Biochemist: The target is RelE, a bacterial translation repressor: MKTAWTLEARIDRSEIYTRIEDDDPVAALNMDELFEKRAADLIKHSMLGRAGRVSGTRELVVHPNYILIYDIAGDTIRILRVLHAAQHWPSKKH

The starting design is a 65-residue minibinder: DAERREKEAGKAILPMLREILAENPDISPEEFGRILRERVEAAGLPPSAFSLASRMLKYVIRMRQ

The predicted pose of the binder on its target:
């Protein structure tokens, strides 16, 4: 098993980091390192998250304010999004 | 206290990282680390700031890949 971060998930991580960084660069760093660690935990525990709101996805609460959305494609755990826990997702398509 | 001092060190290191990248957009990780260490030393930051600078550098390098 291995992890892969989608472009959307990488953008999510970057936006979260930037939002925190201006006030507290250390807190921003701690949060991003937590995301990386919790995604790595899925390598040995791929079913750790709950069945997600979107069929075929799973959701791992990694912090009271943040969840990882992921799926399992063959031997790869794909991190699809990093969302604030109160955030609406998925956005309605047209 | 120690948490406050670390936060202040992070705020001092952040512009150093940004300046180095602005001056050297294609800098190698090795050269980036060398220059950053020199600036942290020159600013008179405490020894604990070197480990923090290393963590911040790792993030920056990863995000540029």
């Amino acid at each position: 098993m291995k992890t892969a971060w989608t472009l959307e998930a990488r953008i999510d991580r970057s936006e979260i980091y930037t939002r925190i960084e201006d006030d507290d660069p250390v807190a921003a760093l701690n949060m991003d390192e937590l995301f990386e660690k919790r995604a790595a935990d899925l390598i040995k525990h791929s079913m750790l998250g709950r069945a997600g709101r979107v069929s075929g996805t799973r959701e791992l609460v990694v912090h009271p304010n943040y969840i990882l959305i992921y799926d399992i494609a063959g031997d790869t755990i794909r991190i699809l999004r990093v969302l604030h826990a109160a955030q609406h997702w998925p956005s309605k398509k047209h | 206290d120690a948490e406050r001092r670390e936060k202040e060190a992070g705020k001092a290191i952040l512009p150093m990282l940004r300046e180095i990248l602005a001056e050297n957009p294609d800098i190698s990780p090795e050269e980036f680390g060398r220059i950053l260490r020199e600036r942290v030393e020159a600013a008179g930051l405490p020894p604990s700031a070197f480990s923090l600078a290393s963590r911040m550098l790792k993030y920056v390098i990863r995000m540029r890949q």

Where does it sit?

Structural biologist: Against a mostly helical surface, where RelE's Tyr17, Pro25, Val26 and Leu29 lie among charged residues such as Arg13, Glu21, Asp32 and Glu33. Every structure and effect on binding here is computed, not measured.

Biochemist: The first mutant combines Arg18Leu and Leu52Gly. Binder Arg18 forms salt bridges with target Glu21 and Asp22, while Leu52 touches target Val26. Is predicted binding better, worse or the same?

Structural biologist: Far worse, with no reliable pose. Losing salt bridges, losing packing or loosening helix 3 with glycine could each contribute.

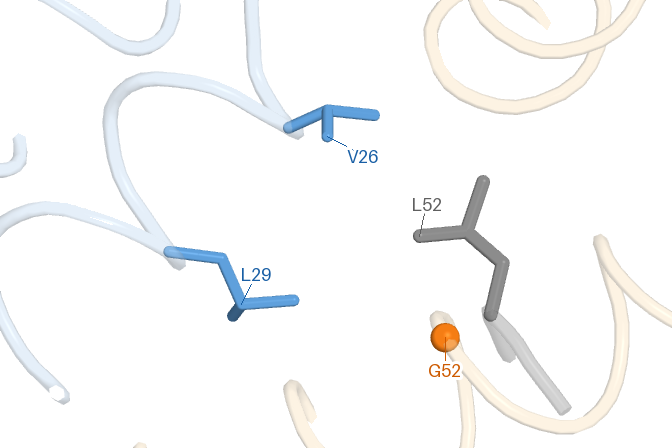
Leu52Gly overlaid on the earlier pose near target Val26 and Leu29, with the old side chain gray, the new orange and target residues blue. Only one of the repeated predictions is pictured each time, with dashes for its possible hydrogen bonds; the text counts only contacts that most of the models share.

Biochemist: Binder Leu14 touches target Glu21, and Tyr59 meets target Tyr17, Leu29 and Asp32. Does Leu14Glu with Tyr59Trp weaken or strengthen the modelled grip?

Structural biologist: Neither, so the start remains the incumbent. Trp59 hydrogen-bonds to target Asp32, but Glu14 brings like charge beside target Glu21, which loses its bridge to binder Arg18. These effects may cancel.

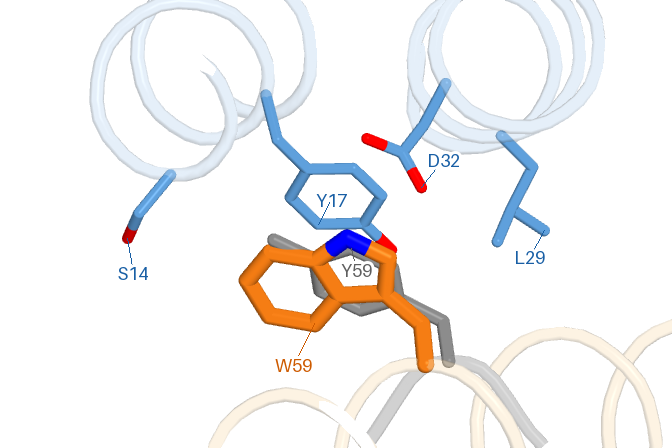
Tyr59Trp with target Ser14, Tyr17, Leu29 and Asp32.

Biochemist: Binder Glu38 has no steady contact, and Arg62 pairs with target Asp32 near target Arg13. Is the Glu38Ala, Arg62Trp mutant predicted to bind more strongly?

Structural biologist: Yes, and it becomes the incumbent. Trp62 lies against target Arg13 and Ser14. Replacing charge repulsion with aromatic packing probably helps, though neither substitution is tested alone.

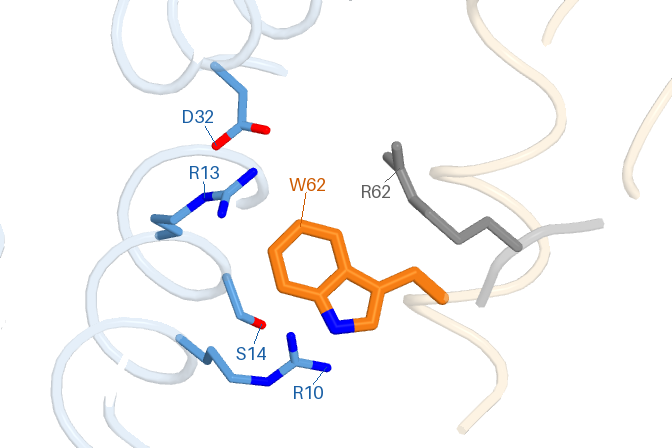
Arg62Trp near target Arg10, Arg13, Ser14 and Asp32, with the old binder overlaid on the new pose.

Biochemist: Leu14 now touches target Glu21 and Pro25. Binder Arg55 contacts target Leu29, hydrogen-bonds to Asn30 and pairs with Glu33. Is Leu14Asn with Arg55Lys an improvement or a regression?

Structural biologist: A large predicted regression, without a dependable pose. Lysine keeps the charge but may not reproduce arginine's hydrogen bonding; the asparagine could also be responsible.

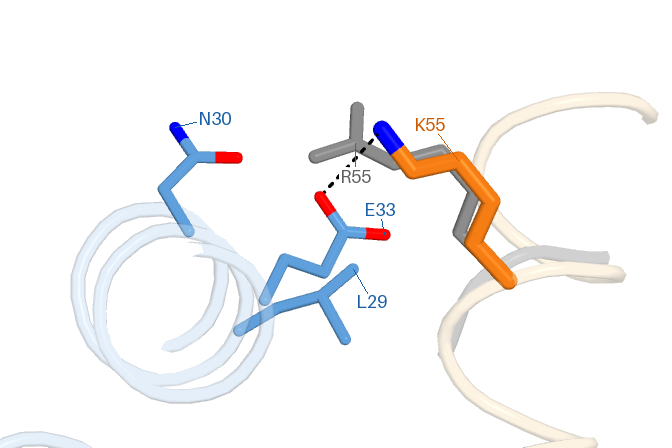
Arg55Lys with target Leu29, Asn30 and Glu33.

Biochemist: Arg18Asp reverses the charge of a residue paired with target Glu21. Gain, loss or wash?

Structural biologist: A computed wash, so it isn't kept. Asp18 has no lasting contact, while binder Trp62 and Gln65 reach target Arg10 and some helix 3 contacts disappear. The salt bridge seems dispensable.

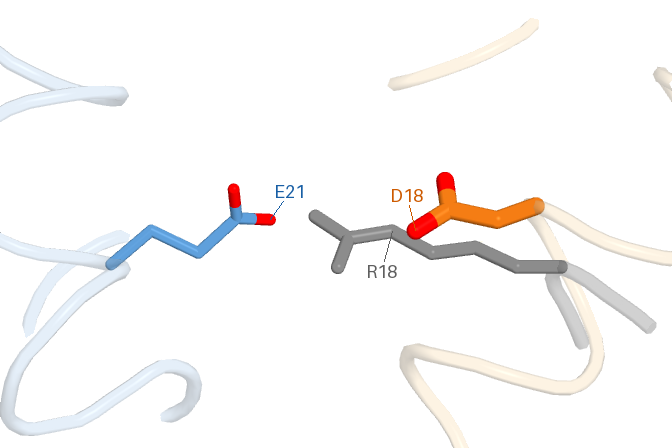
Arg18Asp with target Glu21.

Biochemist: Leu14Ser shrinks the side chain beside target Glu21 and Pro25. Better, worse or the same?

Structural biologist: Far better in the prediction, and carried forward. The serine hydrogen-bonds to target Glu21 and still touches Pro25. Binder Met56 gains target Pro25, and Trp62 gains target Trp5 and Arg10. A small hydroxyl probably suits the neighbouring carboxylate and lets the helices settle differently.

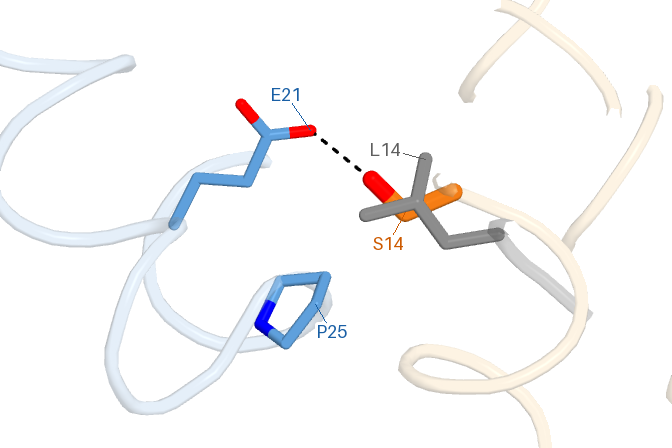
Leu14Ser with target Glu21 and Pro25.

Biochemist: Binder Ala12, in helix 1, makes no stable contact. Does Ala12Val weaken or strengthen the grip?

Structural biologist: The predicted grip is essentially unchanged, so alanine stays. Binder Met63 gains a backbone hydrogen bond with target Arg10, but the valine engages nothing, which probably explains the indifference.

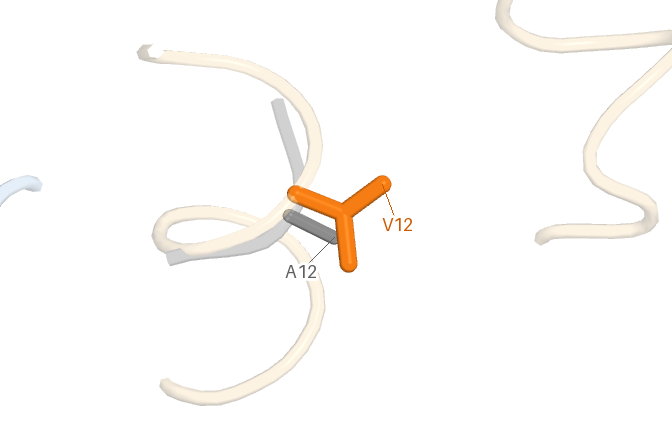
Ala12Val, with no target residue near enough to draw.

Biochemist: Binder Glu6 touches target Val26, and Trp62 rests against target Trp5, Arg10 and Arg13. Is Glu6Leu with Trp62Lys predicted to bind more strongly?

Structural biologist: No, it appears weaker. Leu6 retains the Val26 contact. Lys62 pairs with target Asp32 but gives up the aromatic packing and puts positive charge beside target Arg13, the likelier costs.

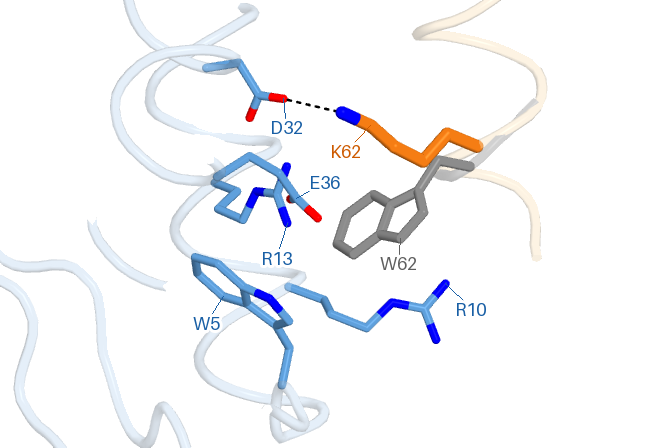
Trp62Lys with target Trp5, Arg10, Arg13 and Asp32.

Biochemist: Gly10Trp replaces a glycine grazing target Pro25 and Val26, and Trp62Glu replaces that same tryptophan. Improvement or regression?

Structural biologist: A large computed regression, with no trustworthy placement. Bulk at binder position 10 may crowd the target, and losing the ring at 62 may compound that.

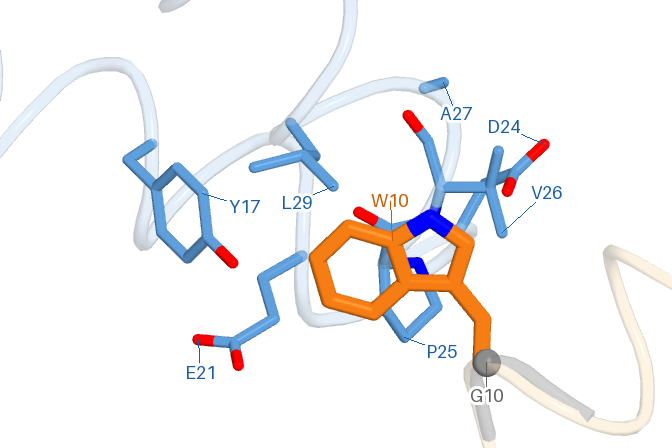
Gly10Trp overlaid on the earlier pose near target Pro25 and Val26.

Biochemist: Trp62Asp also replaces that ring, together with Met63Glu, whose methionine touches target Ser14. Gain, loss or wash?

Structural biologist: A heavy predicted loss. The pose shifts, Asp62 finds no steady partner, and Glu63 sits near target Glu21. Lost packing and repulsion between acids are plausible causes.

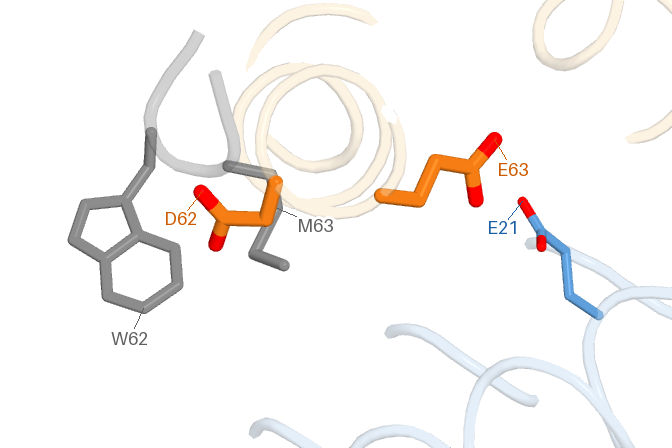
Trp62Asp and Met63Glu near target Glu21, with the old binder overlaid on the new pose.

Biochemist: Binder Lys7 touches target Asp24, and Tyr59 lies against target Tyr17 and Asp32. Is Lys7Leu with Tyr59His better, worse or the same?

Structural biologist: Far worse, as modelled. His59 hydrogen-bonds to target Asp32 but loses Tyr17, while Leu7 still touches target Asp24 without a complementary charge. Either the smaller ring or the missing charge could matter.

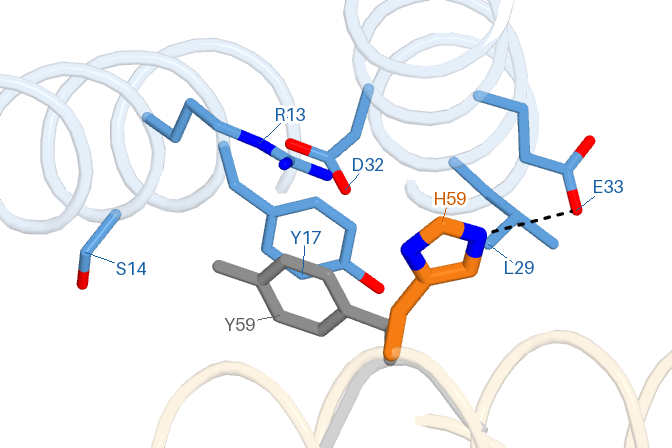
Tyr59His with target Tyr17, Leu29 and Asp32.

Biochemist: Binder Ser14 hydrogen-bonds to target Glu21 and, like Met56, touches target Pro25. Does Ser14Gly with Met56Ser weaken or strengthen the grip?

Structural biologist: It greatly weakens the predicted grip. Gly14 only brushes target Glu21, and Ser56 scarcely reaches target Tyr17 and Leu29. Together they probably leave the interface underfilled and short of a hydrogen bond.

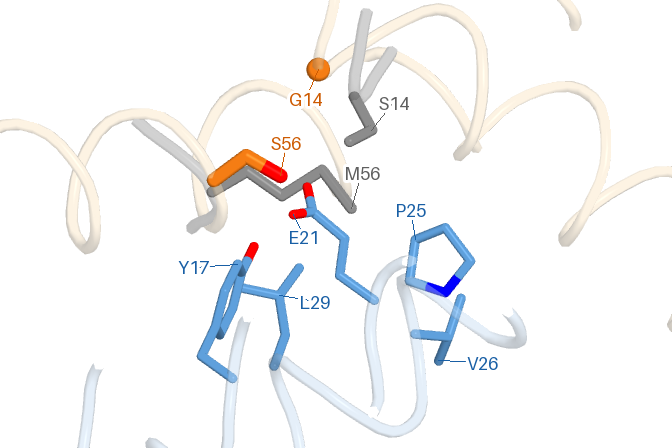
Met56Ser and Ser14Gly with target Tyr17, Glu21, Pro25 and Leu29.

Biochemist: Binder Lys11 leans on target Pro25. Is Lys11Gln predicted to bind more strongly?

Structural biologist: No, it appears comparable, and the incumbent stands. Gln11 keeps that contact and hydrogen-bonds to the backbone of target Asp23, perhaps gaining little over bonding to water.

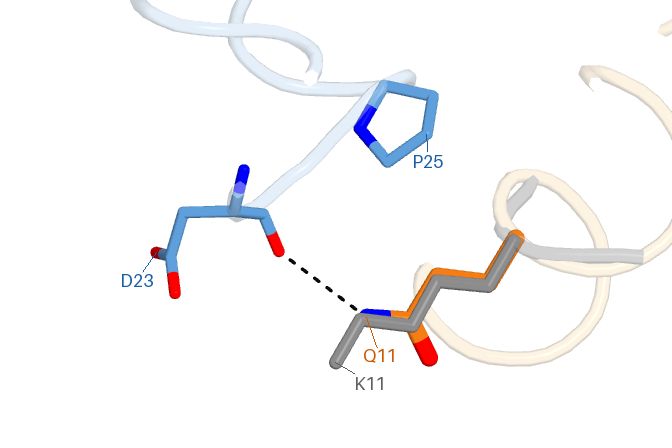
Lys11Gln with target Asp23 and Pro25.

Biochemist: Binder Arg18 pairs with target Glu21, and Met63 touches target Ser14. Is Arg18Lys with Met63Arg an improvement or a regression?

Structural biologist: A predicted improvement, and both are kept. Lys18 preserves the salt bridge, Arg63 adds a hydrogen bond to target Ser14, and Trp62 gains a backbone hydrogen bond with target Arg10 while losing Trp5. The new bonds may explain it, but the substitutions aren't separated.

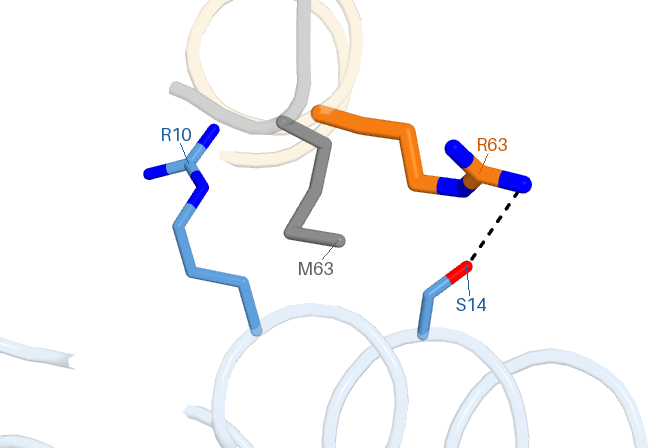
Met63Arg with target Arg10 and Ser14.

Biochemist: Arg55Trp replaces the arginine engaging target Leu29, Asn30 and Glu33. Gain, loss or wash?

Structural biologist: A large computed loss, leaving no credible pose. As a lone substitution, it suggests this spot needs arginine's charge and hydrogen bonding, or cannot accommodate a rigid ring.

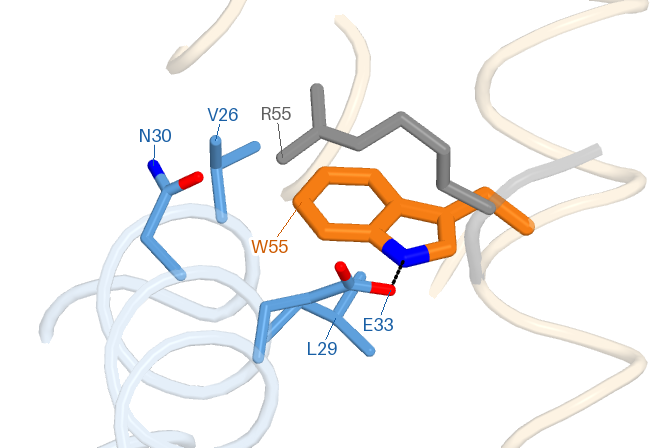
Arg55Trp with target Val26, Leu29, Asn30 and Glu33.

Biochemist: Binder Lys18 pairs with target Glu21, and Leu52 covers target Val26. Is Lys18Leu with Leu52Lys better, worse or the same?

Structural biologist: Predicted to be far worse, with the placement uncertain. Since position 18 tolerates aspartate in an earlier mutant, I suspect the loss of hydrophobic packing at 52. However, both mutants at 52 also carry Leu18, so that remains unresolved.

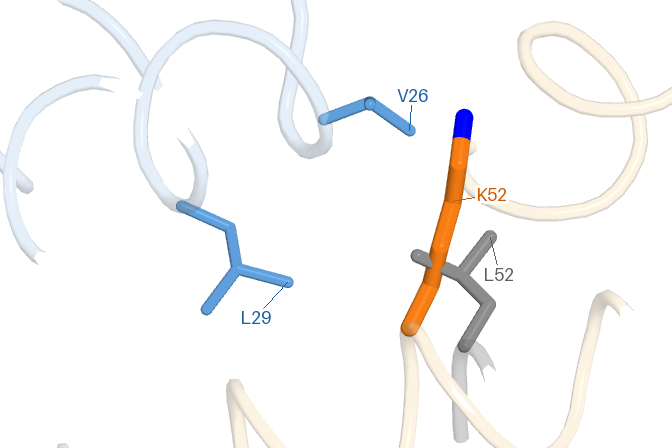
Leu52Lys overlaid on the earlier pose near target Val26 and Leu29.

Biochemist: Which design comes out best overall?

Structural biologist: The one carrying Leu14Ser, Arg18Lys, Glu38Ala, Arg62Trp and Met63Arg. It has a confidently modelled interface and is predicted to bind far better than the start: DAERREKEAGKAISPMLKEILAENPDISPEEFGRILRARVEAAGLPPSAFSLASRMLKYVIWRRQ

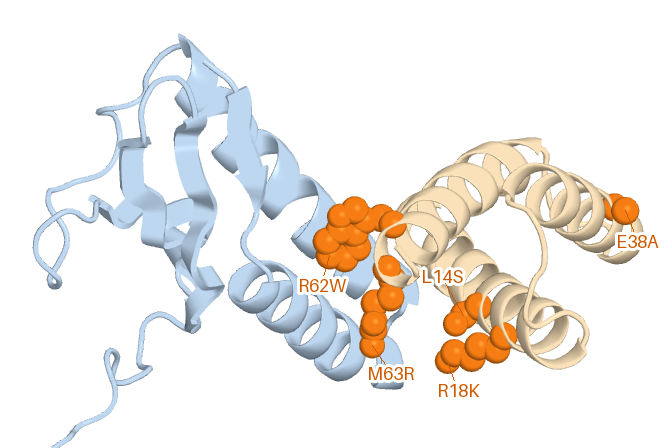
The final complex, with the target pale blue, the binder pale orange and side chains that differ from the start as orange spheres.

Biochemist: So what does RelE want from a binder?

Structural biologist: On helix 1, the predictions favor a small hydrogen-bond donor, serine, at 14 facing target Glu21. On helix 3, they favor arginine at 55 for target Asn30 and Glu33. Single substitutions support both.

Paired substitutions suggest tryptophan at 62 against target Arg10 and Arg13, a large aromatic at 59 against target Tyr17, leucine at 52 over target Val26, and a long donor such as arginine at 63 for target Ser14. Positions 11, 12 and 18 tolerate some change.

The predictions argue against tryptophan at 55 and, less directly, against bulk at 10, charge at 62, acid at 63, and trimming 14 and 56 together.